# A minibinder at the surface of a DUF1036 protein

The starting design was a 67-residue minibinder that set two strands, a long loop and two helices against a DUF1036 domain-containing protein. All structures and binding outcomes described here were computed, not measured.

Target sequence: MGSAAQAKFAVCNQTFDVVNVALGQFERGAFETNGWWTIGPNQCANVIDTPLTARYIYVFAQDVFGREILTGSVSMCVAPDRFTIREETQCLTRGYLEARFHEVDTLRTERWTLFLYPPP

Starting binder sequence: RRVFLGGIAFDFDPDLFSQRPLTVGGRTFTPEEARRAVAELFERLLAEPPTREEQRALHLELLRRAR

This is the structural model for those sequences.
Amino acid sequence: MGSAAQAKFAVCNQTFDVVNVALGQFERGAFETNGWWTIGPNQCANVIDTPLTARYIYVFAQDVFGREILTGSVSMCVAPDRFTIREETQCLTRGYLEARFHEVDTLRTERWTLFLYPPP
Amino acid sequence: RRVFLGGIAFDFDPDLFSQRPLTVGGRTFTPEEARRAVAELFERLLAEPPTREEQRALHLELLRRAR
Repeated sequence: MGSAAQAKFAVCNQTFDVVNVALGQFERGAFETNGWWTIGPNQCANVIDTPLTARYIYVFAQDVFGREILTGSVSMCVAPDRFTIREETQCLTRGYLEARFHEVDTLRTERWTLFLYPPP
Repeated sequence: RRVFLGGIAFDFDPDLFSQRPLTVGGRTFTPEEARRAVAELFERLLAEPPTREEQRALHLELLRRAR
């Protein structure tokens, strides 16, 4: 599958729903989260357009019904609107929300495509 | 082209459909079937953002149209 060949980190929505995606990366000595990419039914988004330099990328995804589409064990900060948040701790104290991010191991490749599926 | 679903606007781009077969409700769609079904429904949605309930109804309709 290479539908987003120009993107270095693409996220493809394998549902018929709208999904919101938040991204976490380790940059310049701290984690940074960014959101949101809003991806329509069966659409892909080019989330990172530059060659991947980190092995691990963190992703949280939730649909418009509030269902968690992709989660994991790593807590980081998010916010309801567009955000860029430095550091992953003390989210509530700083006025943010917490979300559990899934860790993607890119195996140090320059390019990755992540597929989001309906929850069980 | 901009569409609305669930009160959220996003860009619809026919060149950015997933190339992986889609499975929803036990039904598997080829990439072409999924693209056609989504495009047809999105033309109907362009003018009005649906409620959550309308979103569920459109989801079910999308499954039926792909039969």

On the binder's strands, Leu5 lay against target Val18, Ile8 against target Val64, and Phe10 across target Val18, Thr38, Gly40 and Pro41. The long loop ran beside a target strand, where binder Leu16 and Ser18 made backbone hydrogen bonds with target Cys44 and Asn42. Binder Leu22, Val24, Phe29, Val38, Leu62 and Leu63 gathered around the ring of target Phe16. Each variant was made from the running best and compared with it.

## The second strand and first helix

The first variant combined Ile8→Arg, on the strand beside target Val64, with Phe42→Leu, on the helix against target Pro41. The pair was expected to help, and both substitutions entered the running best.

Arg8 lay along target Asn20 and Thr38 and hydrogen-bonded to the backbone of target Pro80. Leu42 only grazed target Pro41, while binder Leu41 came against that proline and target Phe16. Binder Arg56 left target Phe65, and binder Leu62 left target Phe16. Arginine's reach and polar tip may have suited this partly polar patch, but neither substitution was tested alone.

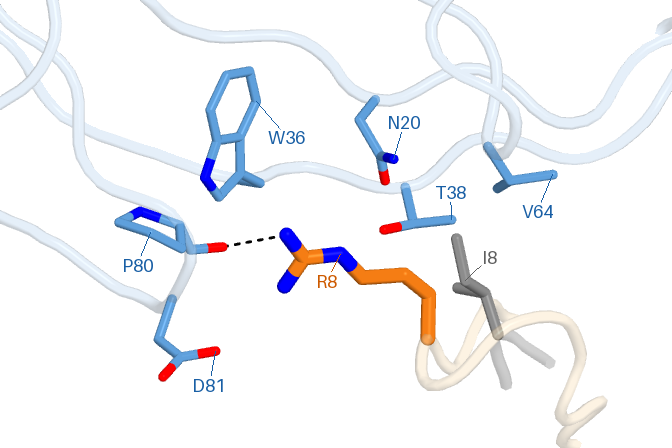
Ile8→Arg, with the old side chain in gray, the new one in orange, and target residues including Asn20, Thr38, Val64 and Pro80 in blue. Here and below, any dashes link polar atoms that lie close in one sampled model; the text goes by what most predictions agree on, which may be fewer bonds.

## Around target Phe16 and Gln14

Phe29→Met replaced a loop ring that rested on target Phe16. This was expected to hurt badly. The variant could not be placed on the target with confidence, so its contacts were unknown. Methionine is hydrophobic but flexible, and it probably could not offer the broad, rigid face of an aromatic ring.

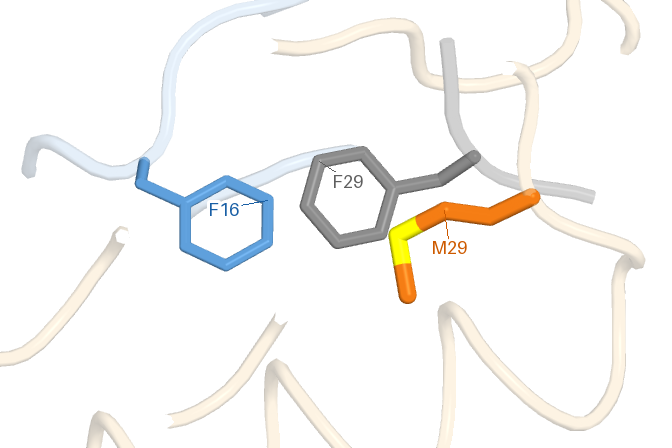
Phe29→Met beside target Phe16.

Ala37 in the binder's first helix also touched target Phe16, and the next variant carried Ala37→Arg. The substitution was expected to hurt and was dropped. No reliable bound arrangement emerged. A long, charged side chain may have been hard to fit where a methyl group had met the ring.

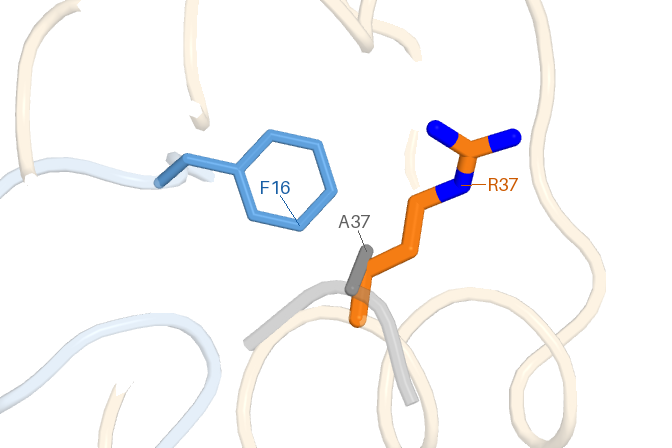
Ala37→Arg near target Phe16.

Arg20→Tyr altered a loop residue that lay against target Gln14 and Phe115, hydrogen-bonded to target Tyr117, and bonded to Gln14 through its own backbone. The prediction was that this would hurt. Tyr20 kept only the contact with Phe115, while binder Ser18 lost target Cys12 and binder Leu41 lost target Pro41. The ring apparently supplied some of arginine's packing without replacing its hydrogen bonds.

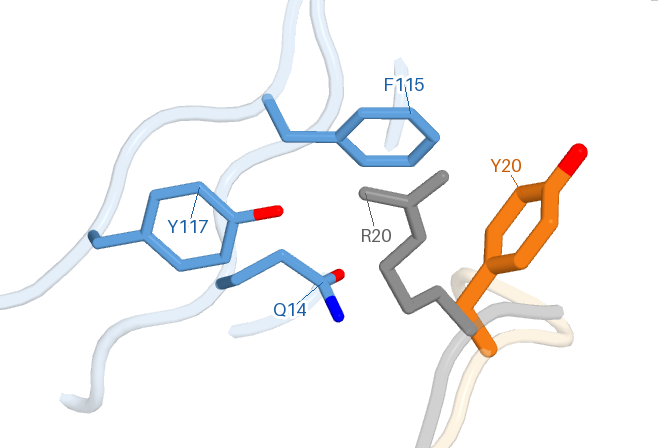
Arg20→Tyr with target Gln14, Phe115 and Tyr117.

## The second helix, the strands and the long loop

Pro50→Asp and Gln55→Trp came together near target Phe65, which the loop proline had brushed and the helical glutamine had leaned on. They were expected to hurt severely, and the binder's position became uncertain. Lost loop rigidity, a new charge or the bulk of tryptophan could each have been responsible.

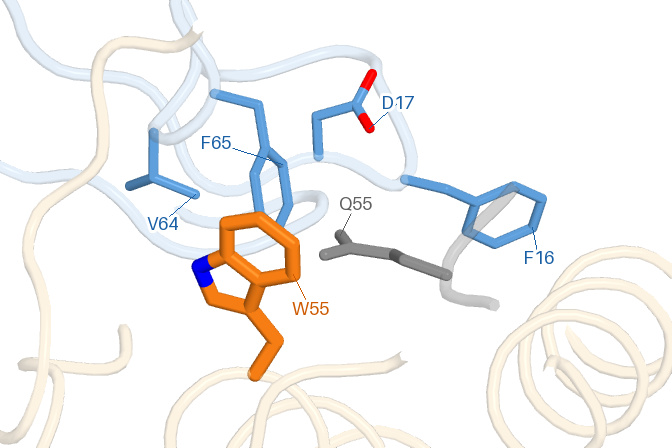
Gln55→Trp, overlaid on the earlier design's pose, with target Phe16, Asp17, Val64 and Phe65.

Arg8→Pro removed the side chain that reached target Asn20, Thr38 and Pro80. It was expected to hurt greatly, so Arg8 stayed. The model gave no dependable placement. Proline has neither arginine's reach nor a backbone amide hydrogen, so it may have disturbed the strand as well as giving up the bond to the target.

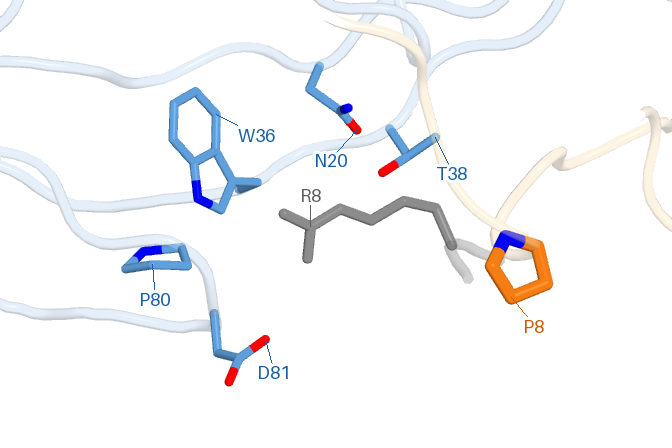
Arg8→Pro, overlaid on the earlier design's pose, near target Asn20, Thr38 and Pro80.

In the long loop, Phe17→Ser was paired with Leu22→His. Phe17 had covered target Asn42, and Leu22 had sat among target Gln14, Phe16 and Asn42. Together the substitutions were expected to hurt a great deal. No trustworthy complex was found. Both made a hydrophobic contact more polar, which plausibly loosened the loop's hold, although their shares could not be separated.

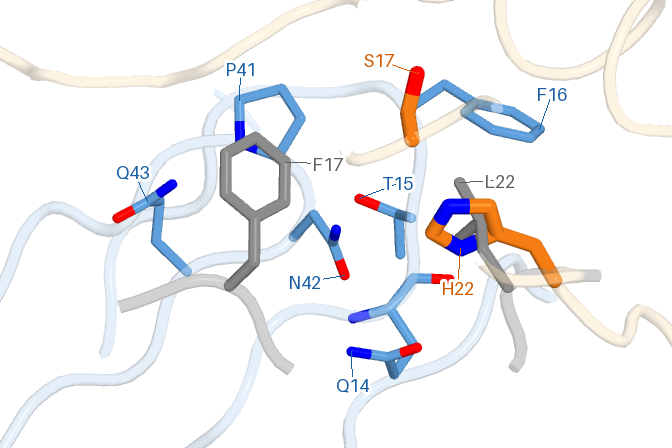
Phe17→Ser and Leu22→His with target residues including Gln14, Phe16 and Asn42.

Phe10→Tyr added a hydroxyl to the ring spanning target Val18, Thr38, Gly40 and Pro41. The addition was expected to hurt. It left the binding arrangement unresolved, but one possible cost was pulling a polar group out of water without giving it a hydrogen-bond partner.

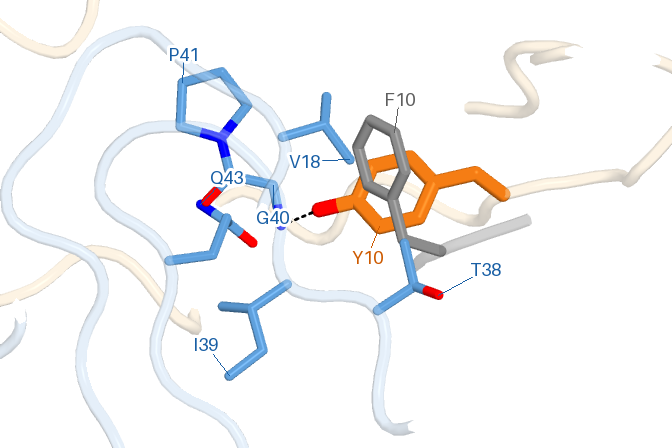
Phe10→Tyr among target residues including Val18, Thr38, Gly40 and Pro41.

Val3→Phe enlarged a first-strand residue that had no consistent contact with the target. This was expected to help, and Phe3 joined Arg8 and Leu42 in the running best.

Phe3 made no lasting target contact either. However, binder Leu5 now reached target Val64 and Phe65, and binder Arg8 also met Val64, while binder Val38 lost target Phe16. The benefit was probably indirect, perhaps through internal packing that changed how the strands faced the target.

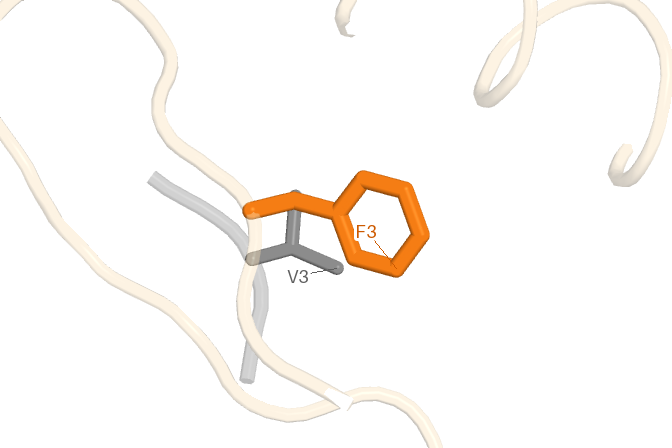
Val3→Phe, with no target residue near enough to be drawn.

## Beside target Val64 and Phe65

Gly6→Asp changed the turn between the binder's strands, where glycine had skimmed target Val64 and Phe65. It was expected to hurt substantially. Asp6 only skimmed Val64. Binder Leu5, Arg8 and Arg20 lost their packing against target Phe65, Val64 and Gln14, respectively, although binder Val38 regained target Phe16 and binder His59 hydrogen-bonded to target Asp17. The turn may have needed glycine's backbone freedom, or the charge may have sat poorly beside nonpolar residues.

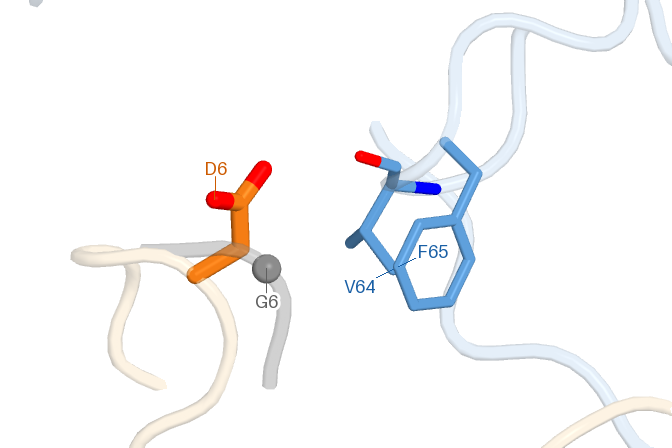
Gly6→Asp next to target Val64 and Phe65.

In the second helix, Arg52→Val shortened a side chain lying on target Phe65. The shortening was expected to hurt. Val52 still touched that ring, and binder Leu42 gained target Pro41, while binder Arg20 lost its packing against target Gln14. These contacts did not clearly explain the result, though valine's low preference for helices may have contributed.

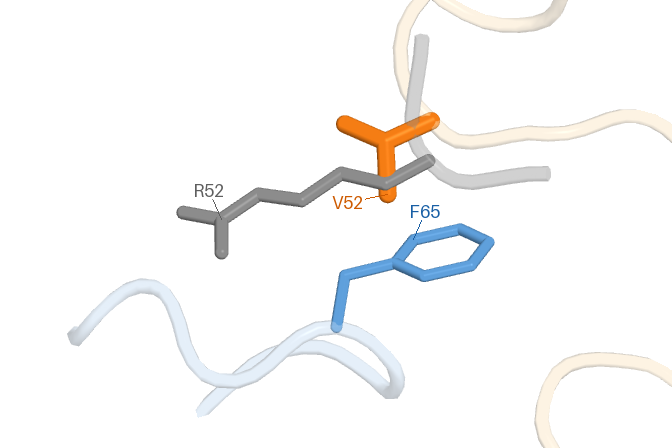
Arg52→Val beside target Phe65.

## Over target Phe16 and Pro41

Leu41→Ile moved the branch point of a first-helix side chain in contact with target Phe16. The substitution was expected to help and was carried into the running best. Ile41 stayed on Phe16, binder Leu63 came against the same ring, and binder Gln55 left target Phe65. Since leucine and isoleucine are alike in size and hydrophobicity, a better match of shape around the ring was the likely reason.

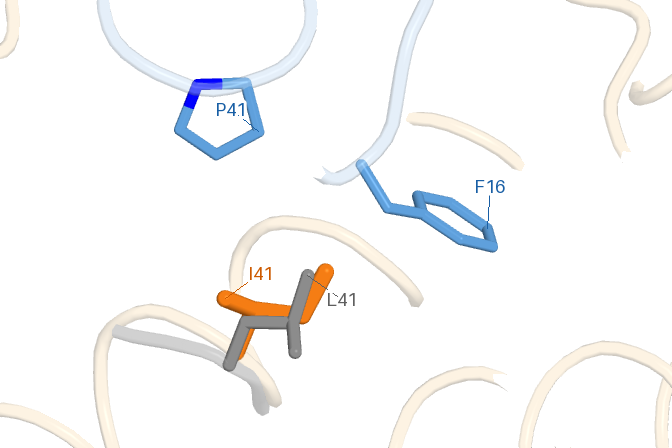
Leu41→Ile with target Phe16 and Pro41.

Phe10→Tyr was then tried in the binder carrying Phe3 and Ile41, where Phe10 still covered target Val18, Thr38, Gly40 and Pro41. Here it was expected to hurt severely. Tyr10 touched the same residues, so the contacts offered no explanation. It gained no hydrogen bond to the target, which was consistent with the suspected cost of an unpartnered hydroxyl.

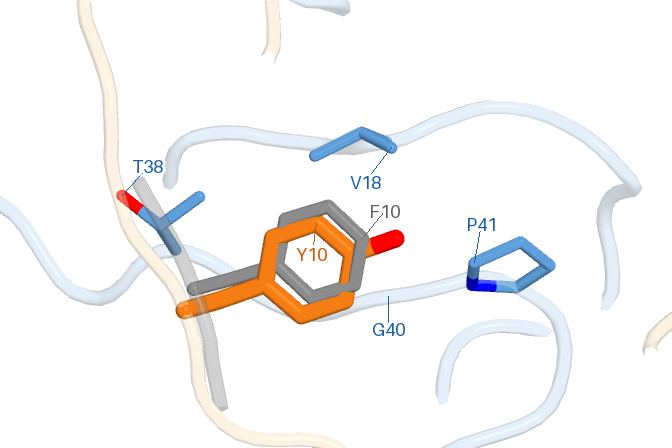
Phe10→Tyr against target Val18, Thr38, Gly40 and Pro41.

His59→Phe exchanged rings in the second helix. The histidine had touched target Phe16 and Asp17 and hydrogen-bonded to the backbone of Phe16. The exchange was expected to hurt greatly. Phe59 kept the packing against Phe16 but lost both the hydrogen bond and Asp17, while binder Val38 picked up a contact with Phe16. This position probably needed a ring that could also satisfy the target's polar backbone.

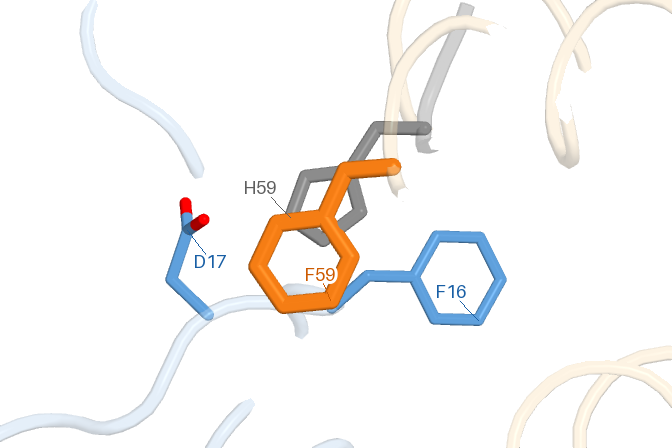
His59→Phe with target Phe16 and Asp17.

Binder Val38 rested on target Pro41, and Val38→Thr replaced one of its methyl groups with a hydroxyl. This too was expected to hurt by a wide margin. The threonine still met Pro41, but binder Ser18, Arg20 and Leu22 lost packing against target Cys12, Gln14 and Asn42, respectively. With the shape nearly unchanged, added polarity may have unsettled the seating of the long loop.

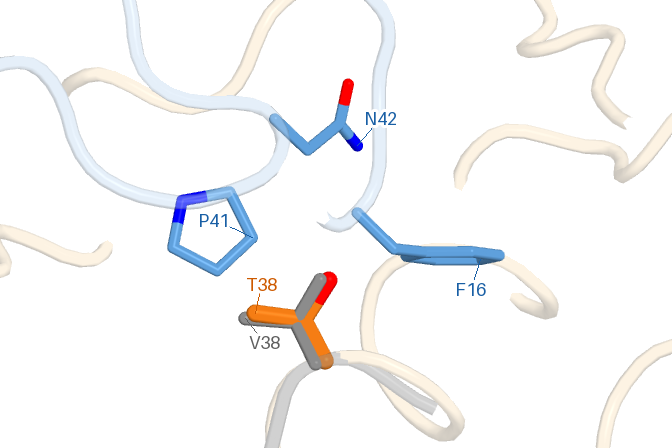
Binder Val38→Thr near target Phe16, Pro41 and Asn42.

Another variant joined Phe10→Tyr, on the target patch of Val18, Thr38, Gly40 and Pro41, with Phe17→Tyr, on target Asn42. The combination was expected to hurt badly. Tyr10 lost Gly40 and Pro41, while Tyr17 touched target Asn42 and Gln43. Binder Gln55 bonded to target Asp17 and returned to target Phe65, but binder Leu5, Arg8 and Leu63 lost target Phe65, Val64 and Phe16, respectively. Tyr10 alone had already fared very poorly, so the effect of Tyr17 remained unknown.

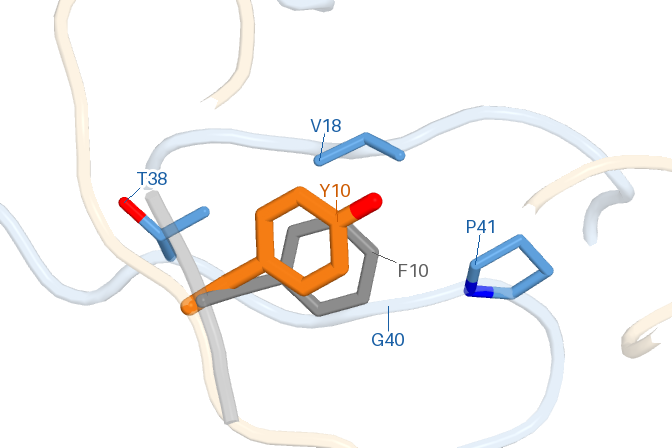
Phe10→Tyr with target Val18, Thr38, Gly40 and Pro41.

Phe10→Tyr, on that same patch, was also combined with Pro50→Leu, at the fringe of target Phe65. This pair was expected to hurt. Tyr10 kept the patch except for target Pro41, and Leu50 hardly reached Phe65. Binder Arg52 hydrogen-bonded to the backbone of target Phe65 and binder Gln55 to target Asp17, while binder Val24 lost target Pro118. The setback was smaller than with Tyr10 alone in the same binder, so Leu50 may have partly compensated, perhaps through those new bonds.

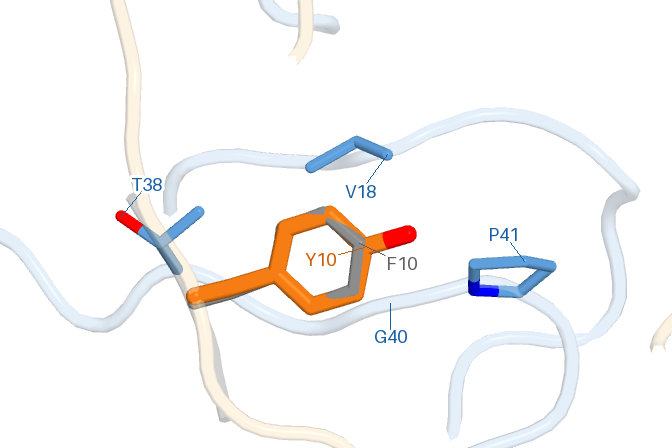
Phe10→Tyr beside target Val18, Thr38, Gly40 and Pro41.

Phe29→Arg put a charged side chain in place of the loop ring on target Phe16. It was expected to hurt heavily, and no convincing bound position was found. Nonpolar methionine had fared similarly, which suggested that losing the ring mattered regardless of charge.

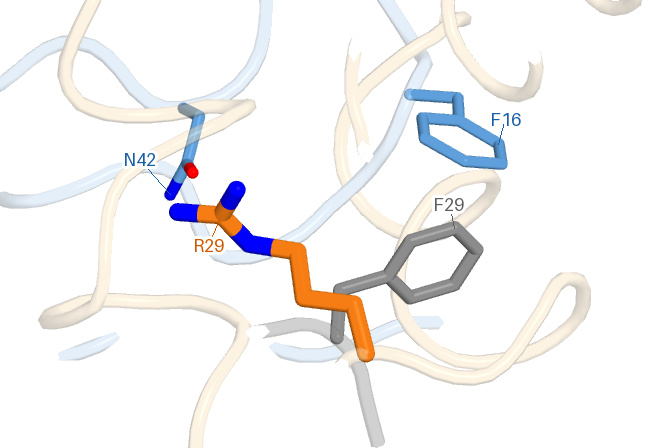
Phe29→Arg, overlaid on the earlier design's pose, with target Phe16 and Asn42.

## The whole interface

The best design overall carried Val3→Phe, Ile8→Arg, Leu41→Ile and Phe42→Leu. Together these were expected to help greatly relative to the start, and the interface was predicted with confidence.

Final binder sequence: RRFFLGGRAFDFDPDLFSQRPLTVGGRTFTPEEARRAVAEILERLLAEPPTREEQRALHLELLRRAR

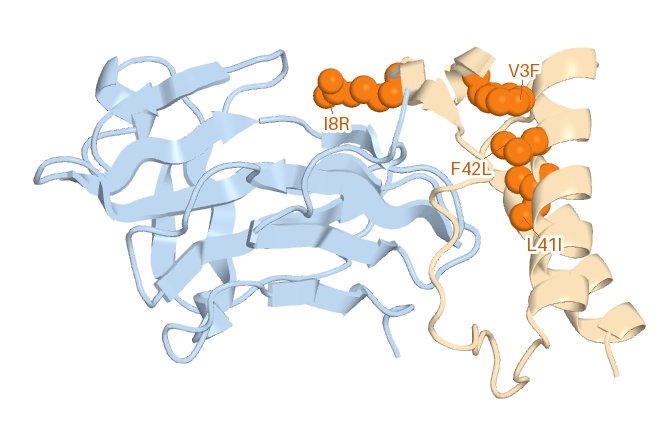
The final complex, with the target in pale blue, the binder in pale orange, and side chains that differ from the start as orange spheres.

The predictions favored a close, mostly hydrophobic enclosure for target Phe16. On the binder this meant an aromatic ring at 29, small alanine at 37 and isoleucine at 41, alongside Leu22, Val24, Leu62 and Leu63, with His59 adding a hydrogen bond. Over target Pro41 they favored the binder's wholly nonpolar Phe10 and Val38.

Polar contacts flanked these patches. The binder's long loop paired with the target's backbone through Leu16 and Ser18, and arginine was preferred at binder position 20, where it reached target Tyr117. Binder Arg8, introduced together with Leu42, bonded to target Pro80. Near target Val64 and Phe65, the favored binder kept Leu5, Gly6 and the long side chain of Arg52, with Phe3 apparently assisting from outside the interface.

The predictions argued against hydroxyls at binder positions 10 and 38, aspartate in the turn, arginine at 29 or 37, and proline in the second strand. At positions 20 and 59, they favored side chains that both packed and hydrogen-bonded over rings that only packed.